# Designing a minibinder against the ATP synthase gamma chain

The target is the ATP synthase gamma chain from an unclassified Candidatus Omnitrophota bacterium.

Target sequence: MASIRQIRGRLRSIQSTKQIMRAMQLVSASKLKRAQDRLVQARSTLEFLDGLLQRVLAAVGSGLTHPLCASAANAPAALVLFTSDTGLCGSYNTNLLQLADSYLRKDGRQPTQLVYVGKKGARHFTKRGYPGVESYLDLAGRPNLAKADAIGRALMARFLSGQASSVHLLYSEFKSAMVYRPAVVQWLPVQLQGGTGQETRGEGASSHAPRPTPHAPAATEYIFEPSPTRVFEDLLPRWALATFQRAMLEAFTSEHSARMIAMKNATDNAEELLKSLTRQRNKLRQASITKELSEIVGTAEALK

Starting minibinder: MIIIDIYRLGDDDKKNSILEVIIIYDDDDDDDDEVLVVIIKRNEKGKIVTILRLMKRSLAKELEKVLQ

Folding the sequences together gives this model.
């Protein structure tokens, strides 16, 4: 009798928890969809800017110089670590932190300063003696392109001022709604022969459906006003910031995917526990009814 | 934040016609800031030419009014 009451309390508690986790799953799914839509747009923008950049590079030829393409600074490299601000996202942060630890401990690694985007990375490494040179916290879950732009501009300024000899981005690349992978990518100095960062179509690339670019490079004649060099000087920072924005959107999209998956799994586990406890309650209820009937029958016989 | 506005005017095969104008700028660019305008047009021979032109944001705004 007492355990039926306890099981009912547990059932109510688990049902309530399940509903919270399902709500979080649905919120993460909604945020994932919005983040994916923005990521598709960011990738299309970058493809367009990359196409223009390649045309300008062809016109300028060799001897190209720009502060974003080379570093003479005697400063540490910057590693920008993208993690979430909150938990409940499965192994998302653990995988990123493991890659960061491996990156920092690699033999021959140049001195590295850390920049944190997200609380989980900042807290982890601050406790380990890496306080970081800058932190950008409380950004996750808000697909705010203005803040992404501001962060990108601040990091670009750190590179251009000589405070960082290079800027590397450590984030989870978004492959599909169920697939993301931690990676380290050099953002600055810009590597013009390597293109605009890797966008793979063969590896979990269903989210990489092509968007039309305004025009494909054809045999058309290109005219640069006032000159290819001046156009290049204006275009390169815009292209670099677009690259950063794309990376940050991939990080946010991967976070929401990871949280959605984690919440789905937690919801499913709660449902399994509810089924088990419901069967247990029914067995105890049946046993209680049987006992009560036996006591009634025994009492009636005794009064006979 | 980088904004790309695309104005597709169609292609009537007419010489010197403008087919598409693309304006690349930041949402906080002042009227005196230069922005990048991509103009796709047919030249005197009817061939497609792409012009990448820096112009002041104020002029690009006037161009947008004409293109709408």
């Amino acid at each position: 009798m007492a355990s039926i009451r306890q099981i009912r309390g547990r059932l109510r508690s688990i049902q309530s928890t399940k509903q919270i986790m399902r709500a979080m799953q649905l919120v993460s799914a909604s945020k994932l969809k919005r983040a994916q839509d923005r990521l598709v747009q960011a990738r299309s923008t970058l493809e367009f800017l990359d196409g223009l950049l390649q045309r300008v590079l062809a016109a300028v030829g060799s001897g190209l110089t720009h502060p974003l393409c080379a570093s003479a600074a005697n400063a540490p490299a910057a590693l920008v670590l993208f993690t979430s601000d909150t938990g409940l996202c499965g192994s998302y942060n653990t995988n990123l932190l493991q890659l960061a630890d491996s990156y920092l401990r690699k033999d021959g690694r140049q001195p590295t300063q850390l920049v944190y985007v997200g609380k989980k990375g900042a807290r982890h490494f601050t406790k380990r003696g890496y306080p970081g040179v800058e932190s950008y916290l409380d950004l996750a879950g808000r697909p705010n392109l203005a803040k992404a732009d501001a962060i990108g501009r601040a990091l670009m300024a750190r590179f251009l001022s000589g405070q960082a000899s290079s800027v590397h981005l450590l984030y989870s690349e978004f492959k599909s709604a169920m697939v993301y992978r931690p990676a380290v990518v050099q953002w600055l100095p810009v590597q013009l022969q390597g293109g605009t960062g890797q966008e793979t179509r063969g590896e979990g690339a269903s989210s990489h459906a092509p968007r039309p670019t305004p025009h494909a490079p054809a045999a058309t004649e290109y005219i640069f006003e006032p000159s290819p060099t001046r156009v290049f000087e204006d275009l390169l920072p815009r292209w670099a910031l677009a690259t950063f924005q794309r990376a940050m959107l991939e990080a946010f999209t991967s976070e929401h995917s990871a949280r959605m998956i984690a919440m789905k799994n937690a919801t499913d586990n709660a449902e399994e526990l509810l089924k088990s406890l419901t069967r247990q309650r029914n067995k105890l209820r049946q046993a209680s009814i049987t006992k009560e009937l036996s006591e009634i029958v025994g009492t009636a016989e005794a009064l006979k | 934040m980088i904004i790309i506005d695309i104005y597709r005017l169609g292609d009537d095969d007419k010489k010197n016609s403008i087919l598409e104008v693309i304006i690349i700028y930041d949402d906080d660019d002042d009227d005196d800031d230069e922005v990048l305008v991509v103009i796709i047009k047919r030249n005197e021979k009817g061939k497609i030419v792409t012009i990448l032109r820096l112009m002041k944001r104020s002029l690009a705004k006037e161009l947008e009014k004409v293109l709408q």

All structures and binding effects here are computed predictions, not experimental findings.

## 1. I48P

I48, on the binder's fourth strand, makes a backbone hydrogen bond with target T220. Following I48P, predicted binding is essentially unaltered, so the starting design remains the current lead.

Proline keeps that bond, rests against target P217 and T220 and pairs its backbone with target E221, while binder V49 loses contact with E221. The position seems to tolerate a rigid ring without profiting from it.

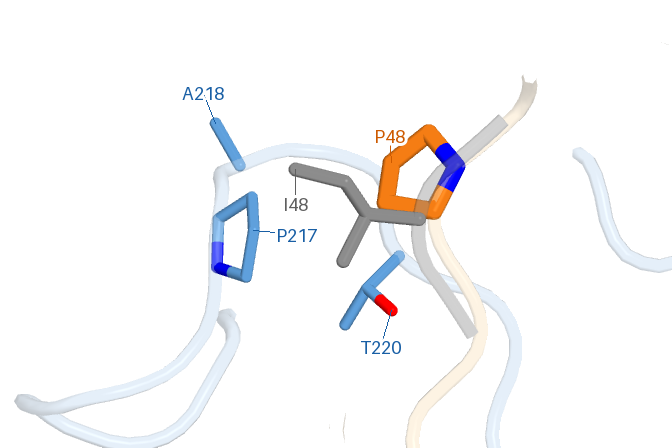
I48P near target P217, A218 and T220, with the old side chain gray, the new one orange and target residues blue. Dashes in these pictures mark polar contacts in a single prediction; the discussion ignores those that don't recur across predictions.

## 2. E20V

E20, on the binder's second strand, lies against target H215. Set against the current lead, E20V is indistinguishable in predicted binding and is not kept.

Valine finds no lasting partner, binder I48 loses its bond to target T220, and binder D28 comes near the like-charged target D149. The H215 contact appears dispensable.

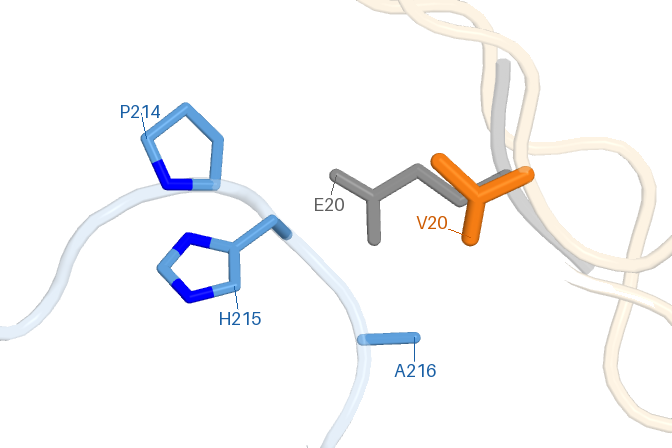
E20V beside target P214, H215 and A216.

## 3. L36K

L36, on the binder's third strand, only grazes target V231, D234 and L235. With L36K, the binder is predicted to rank far below the current lead, and the mutant is dropped.

No reliable bound structure emerges. Plausibly, lysine puts a charge where the binder's sheet has to close over a largely hydrophobic surface, a cost that nearby target D234 cannot offset.

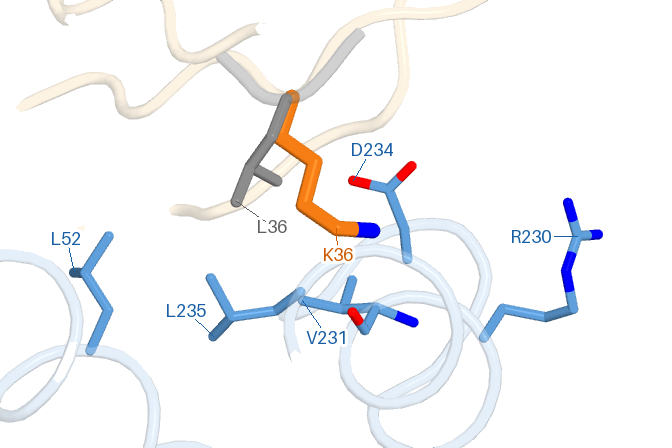
L36K laid onto the earlier design's pose, with target L52, R230, V231, D234 and L235.

## 4. I6D

I6, on the binder's first strand, brushes target P214. Following I6D, predicted binding is reduced, so isoleucine stays.

Aspartate makes no persistent contact, and binder D28 again approaches target D149, as it did in mutant 2 without penalty. The contacts explain little here. Aspartate's poor suitability for β-strands may contribute.

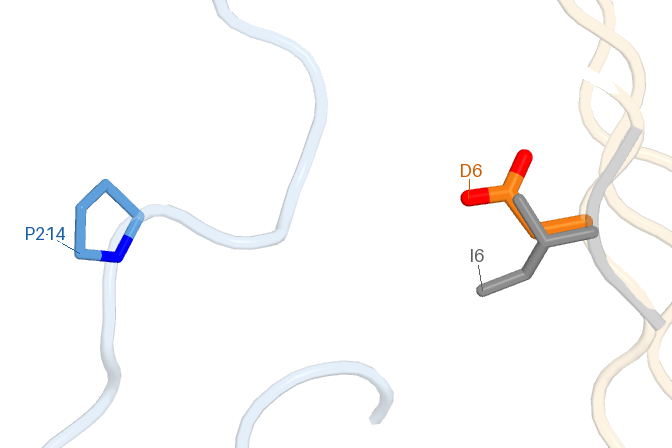
I6D next to target P214.

## 5. I4L and D26Q

Binder I4, on the first strand, sits against target T45, F48 and L49. Binder D26, in a loop, forms salt bridges with target R153 and R238 but is also close to the negative D149. The double mutant's predicted binding is superior, and it becomes the current lead.

Leucine keeps T45 and F48 but lets go of L49, and glutamine hydrogen-bonds to R238. Binder I2 gains contact with target T45, and binder D28 takes up a salt bridge with target R153. A neutral amide may help by engaging arginine without repelling D149, but neither substitution is tested alone, so the credit cannot be assigned.

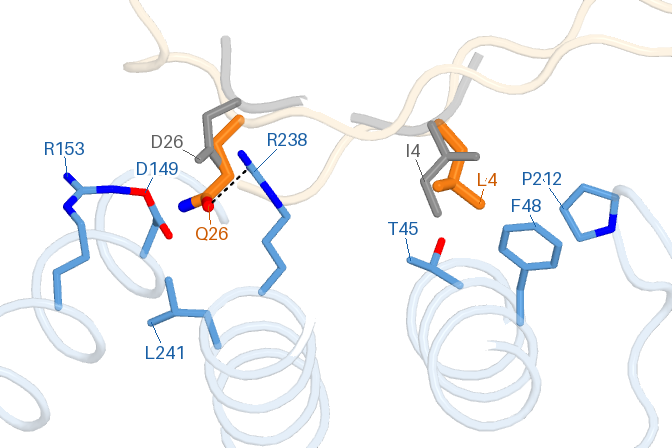
I4L and D26Q among target T45, F48, D149, R153, R238 and L241.

## 6. M1E

The binder's N-terminal M1 touches target L145 and makes a backbone hydrogen bond with target D149. With M1E, the binder is expected to rank alongside the current lead, and methionine is retained.

Glutamate preserves both interactions. A backbone bond needs no particular side chain, and glutamate's methylene groups can probably stand in for methionine against L145.

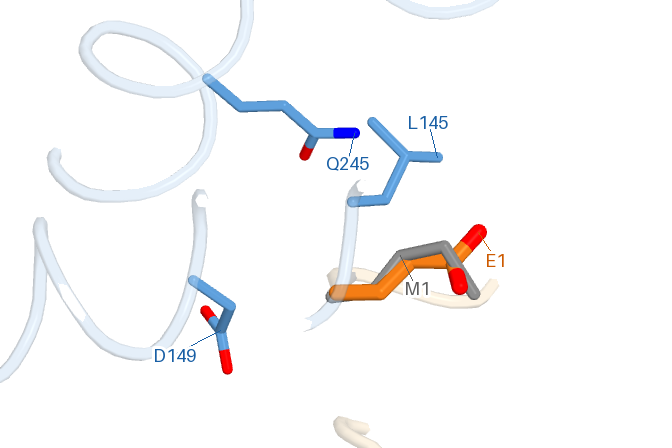
M1E with target L145, D149 and Q245.

## 7. L52I

Binder L52, on the fourth strand, nestles among the target's own L52, Y222, F224 and V231, and its backbone pairs with target I223 and E225. Following L52I, modelled binding is about the same, and the current lead stands.

Isoleucine keeps all of these contacts, and binder V38 picks up target L52. This hydrophobic pocket appears to accept either isomer.

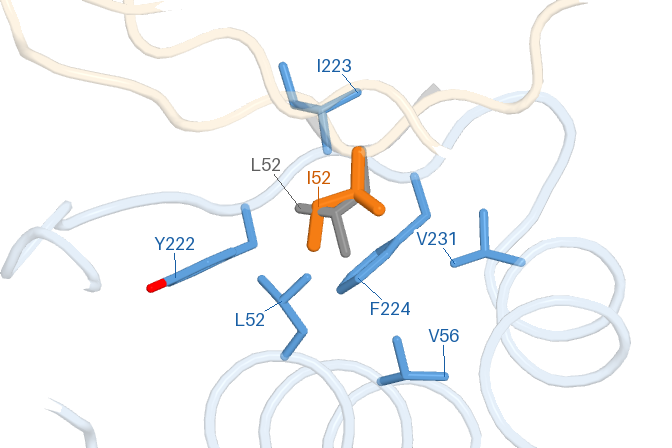
Binder L52I amid target L52, V56, Y222, I223, F224 and V231.

## 8. L54G

Binder L54, also on the fourth strand, pairs its backbone with target E225 and packs against target P226, R230, V231 and D234. Compared with the current lead, L54G is far inferior in predicted binding and is discarded.

The complex can no longer be modelled with confidence. Glycine removes the whole side chain and makes the backbone more flexible, so it probably weakens both the packing and the strand pairing.

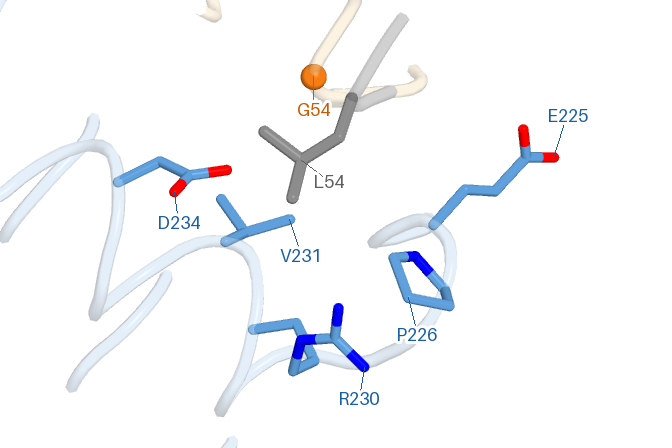
L54G with target E225, P226, R230, V231 and D234.

## 9. L4W and D29W

Binder L4 contacts target T45 and F48, while D29, in the binder's acidic loop, forms a salt bridge with target R238. With both replaced by tryptophan, the binder is predicted to rank far below the current lead, so neither substitution is kept.

W4 still reaches T45 and F48, and W29 lies against R238, but the salt bridge is gone. Binder I2 also loses target A242, binder I24 loses target L49, and binder Q26 loses its hydrogen bond to R238. The bulky rings may push their neighbours out of place, though either substitution could be responsible.

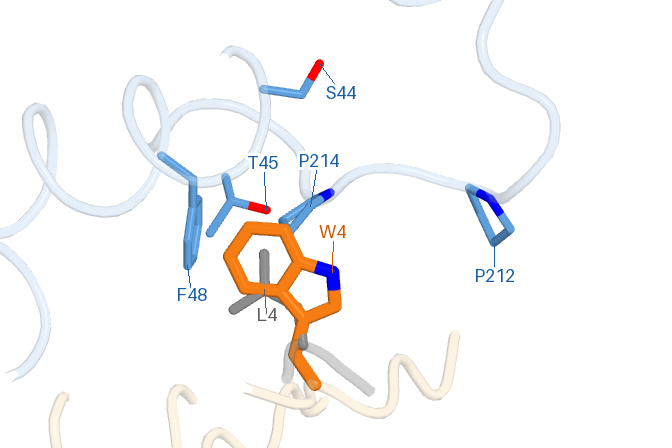
L4W near target S44, T45, F48, P212 and P214.

## 10. R53E

R53, on the binder's fourth strand, lies along target E225 and forms a salt bridge with it. Following R53E, predicted binding is sharply reduced, and arginine stays.

Glutamate still touches E225, but the salt bridge disappears, as does binder I51's contact with that residue. The likely cause is that an attractive charge pair has become a repulsive one, right where the two backbones meet.

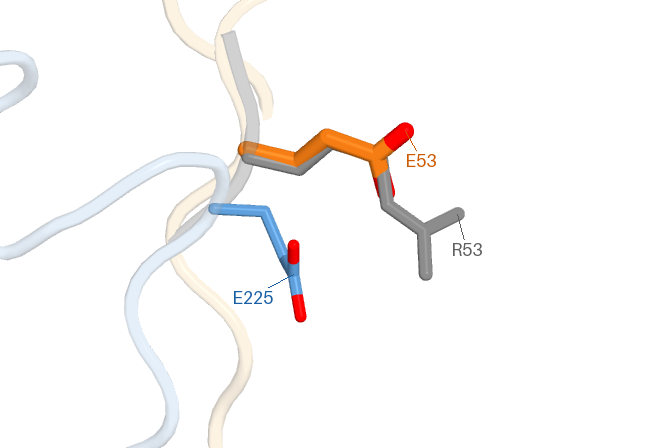
R53E beside target E225.

## 11. V49N

Binder V49, on the same strand, rests on target E221. The V49N mutant's computed binding is comparable to that of the current lead, and it is not carried forward.

Asparagine touches target I223 instead, while binder I48 and T50 gain backbone hydrogen bonds with target E221 and T220, respectively. This end of the strand seems to rely more on its backbone than on a hydrophobic side chain.

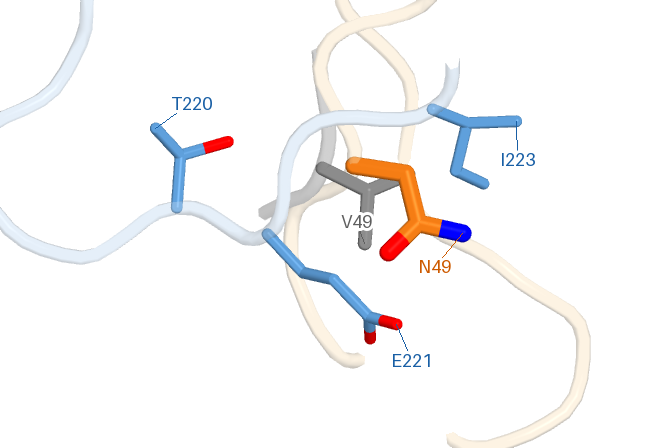
V49N with target T220, E221 and I223.

## 12. D28N

D28, in the binder's acidic loop, forms a salt bridge with target R153 while sitting near the like-charged target D149. With D28N, the binder is predicted to rank above the current lead and takes its place.

Asparagine stays against R153 without the salt bridge, and binder M1 gains contact with target Q245. Since the side chain hardly changes in size, relieving the repulsion from D149 probably outweighs losing the ion pair.

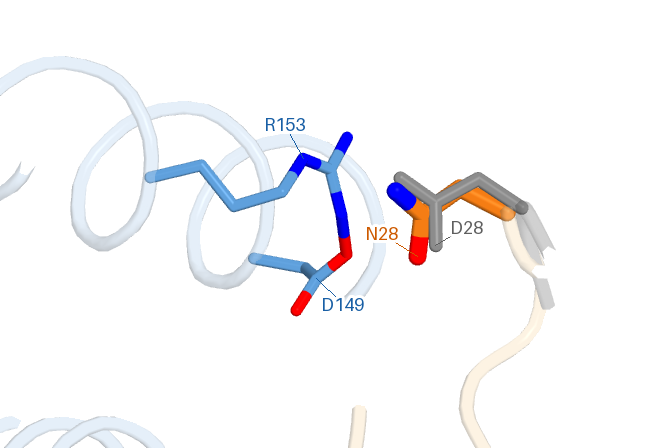
D28N with target D149 and R153.

## 13. V35M and L36Y

On the binder's third strand, V35 makes only glancing contact with target D234 and R238, and L36 sits against target L235. Following V35M and L36Y, predicted binding is greatly reduced, and the pair is rejected.

No dependable binding mode is found. Together with L36K, this suggests that position 36 prefers a moderately sized, nonpolar side chain, although V35M may share the blame.

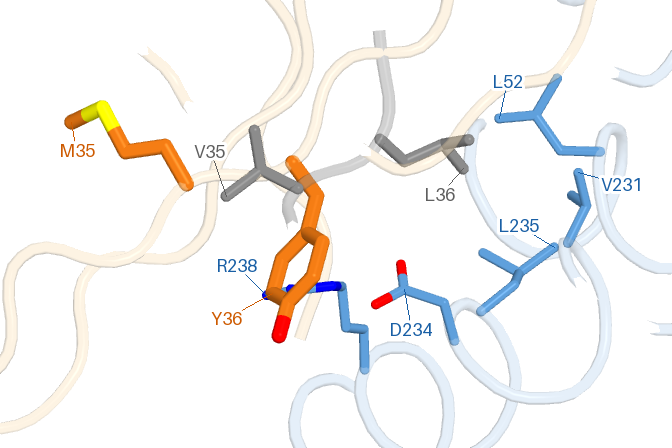
V35M and L36Y laid onto the earlier design's pose, with target L52, V231, D234, L235 and R238.

## 14. I22T and V66E

Binder I22, on the second strand, contacts target F48 and P214. V66, in the binder's helix, has no regular target partner. Set against the current lead, the double mutant is indistinguishable in predicted binding and is not adopted.

Threonine keeps F48 but loses P214, as does binder I6, and E66 remains out of contact. Binder V38 gains target F48 and L52, which may compensate for the smaller side chain at 22.

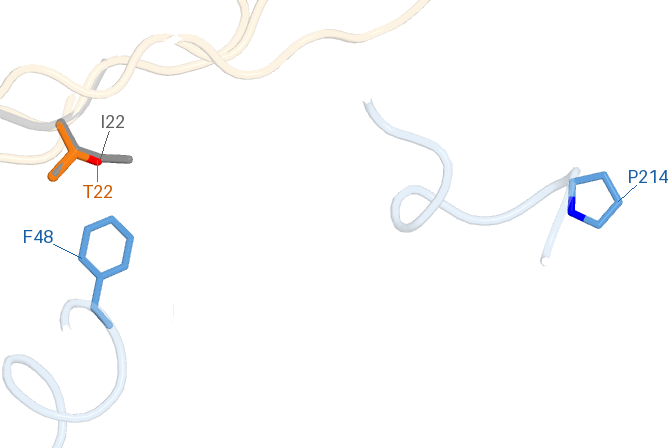
I22T with target F48 and P214.

## 15. I48P

In the current lead, binder I48 rests against target A219. With I48P on this background, the binder is expected to rank level with the current lead, so isoleucine remains.

Proline touches target P217 instead and makes a backbone hydrogen bond with target T220. As in mutant 1, the exchange of contacts appears to even out.

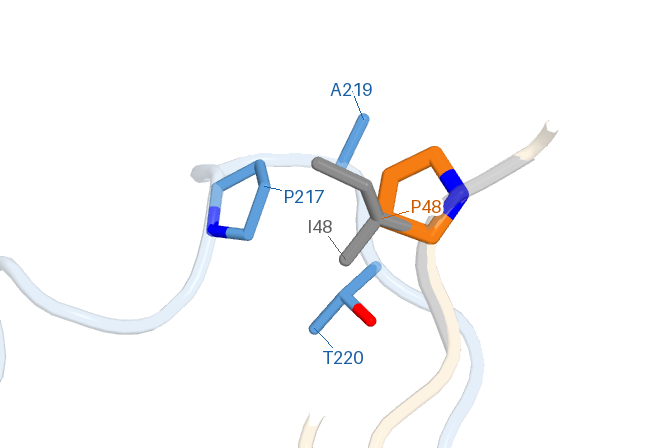
I48P near target P217, A219 and T220.

## The best design

The best design overall is mutant 12, carrying I4L, D26Q and D28N. Its modelled interface is confident, and its predicted binding is far better than that of the starting design.

Final sequence: MIILDIYRLGDDDKKNSILEVIIIYQDNDDDDDEVLVVIIKRNEKGKIVTILRLMKRSLAKELEKVLQ

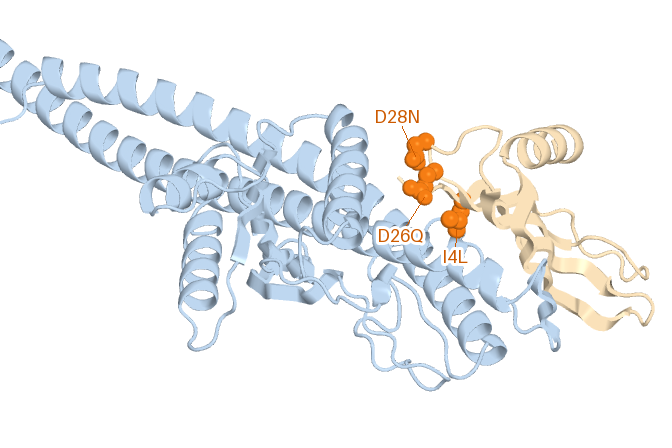
The whole final complex, with the target pale blue, the binder pale orange and side chains that differ from the start as orange spheres.

## What this target wants from a binder

The predictions favor a binder strand whose positions 50, 52 and 54 pair with the backbone of target E221 to E225. Along it, they favor leucine or isoleucine at 52 for the hydrophobic pocket, leucine at 54, and arginine at 53 opposite target E225. Aliphatic side chains at binder 2, 4, 24 and 36 cover the target's helices around T45, F48, L49, L235 and A242, and isoleucine is preferred to aspartate at binder 6.

In the binder's acidic loop, charge has to suit the local surface. Near target D149 and R153, the predictions favor neutral amides, clearly at 28 and possibly at 26, while binder D29 and E34 keep salt bridges with target R238 and R230.

Binder positions 1, 20, 48 and 49 tolerate the substitutions tried, as do 22 and 66 together. The predictions argue against aspartate at 6, lysine at 36, glutamate at 53, glycine at 54, and the bulkier pairs L4W with D29W and V35M with L36Y.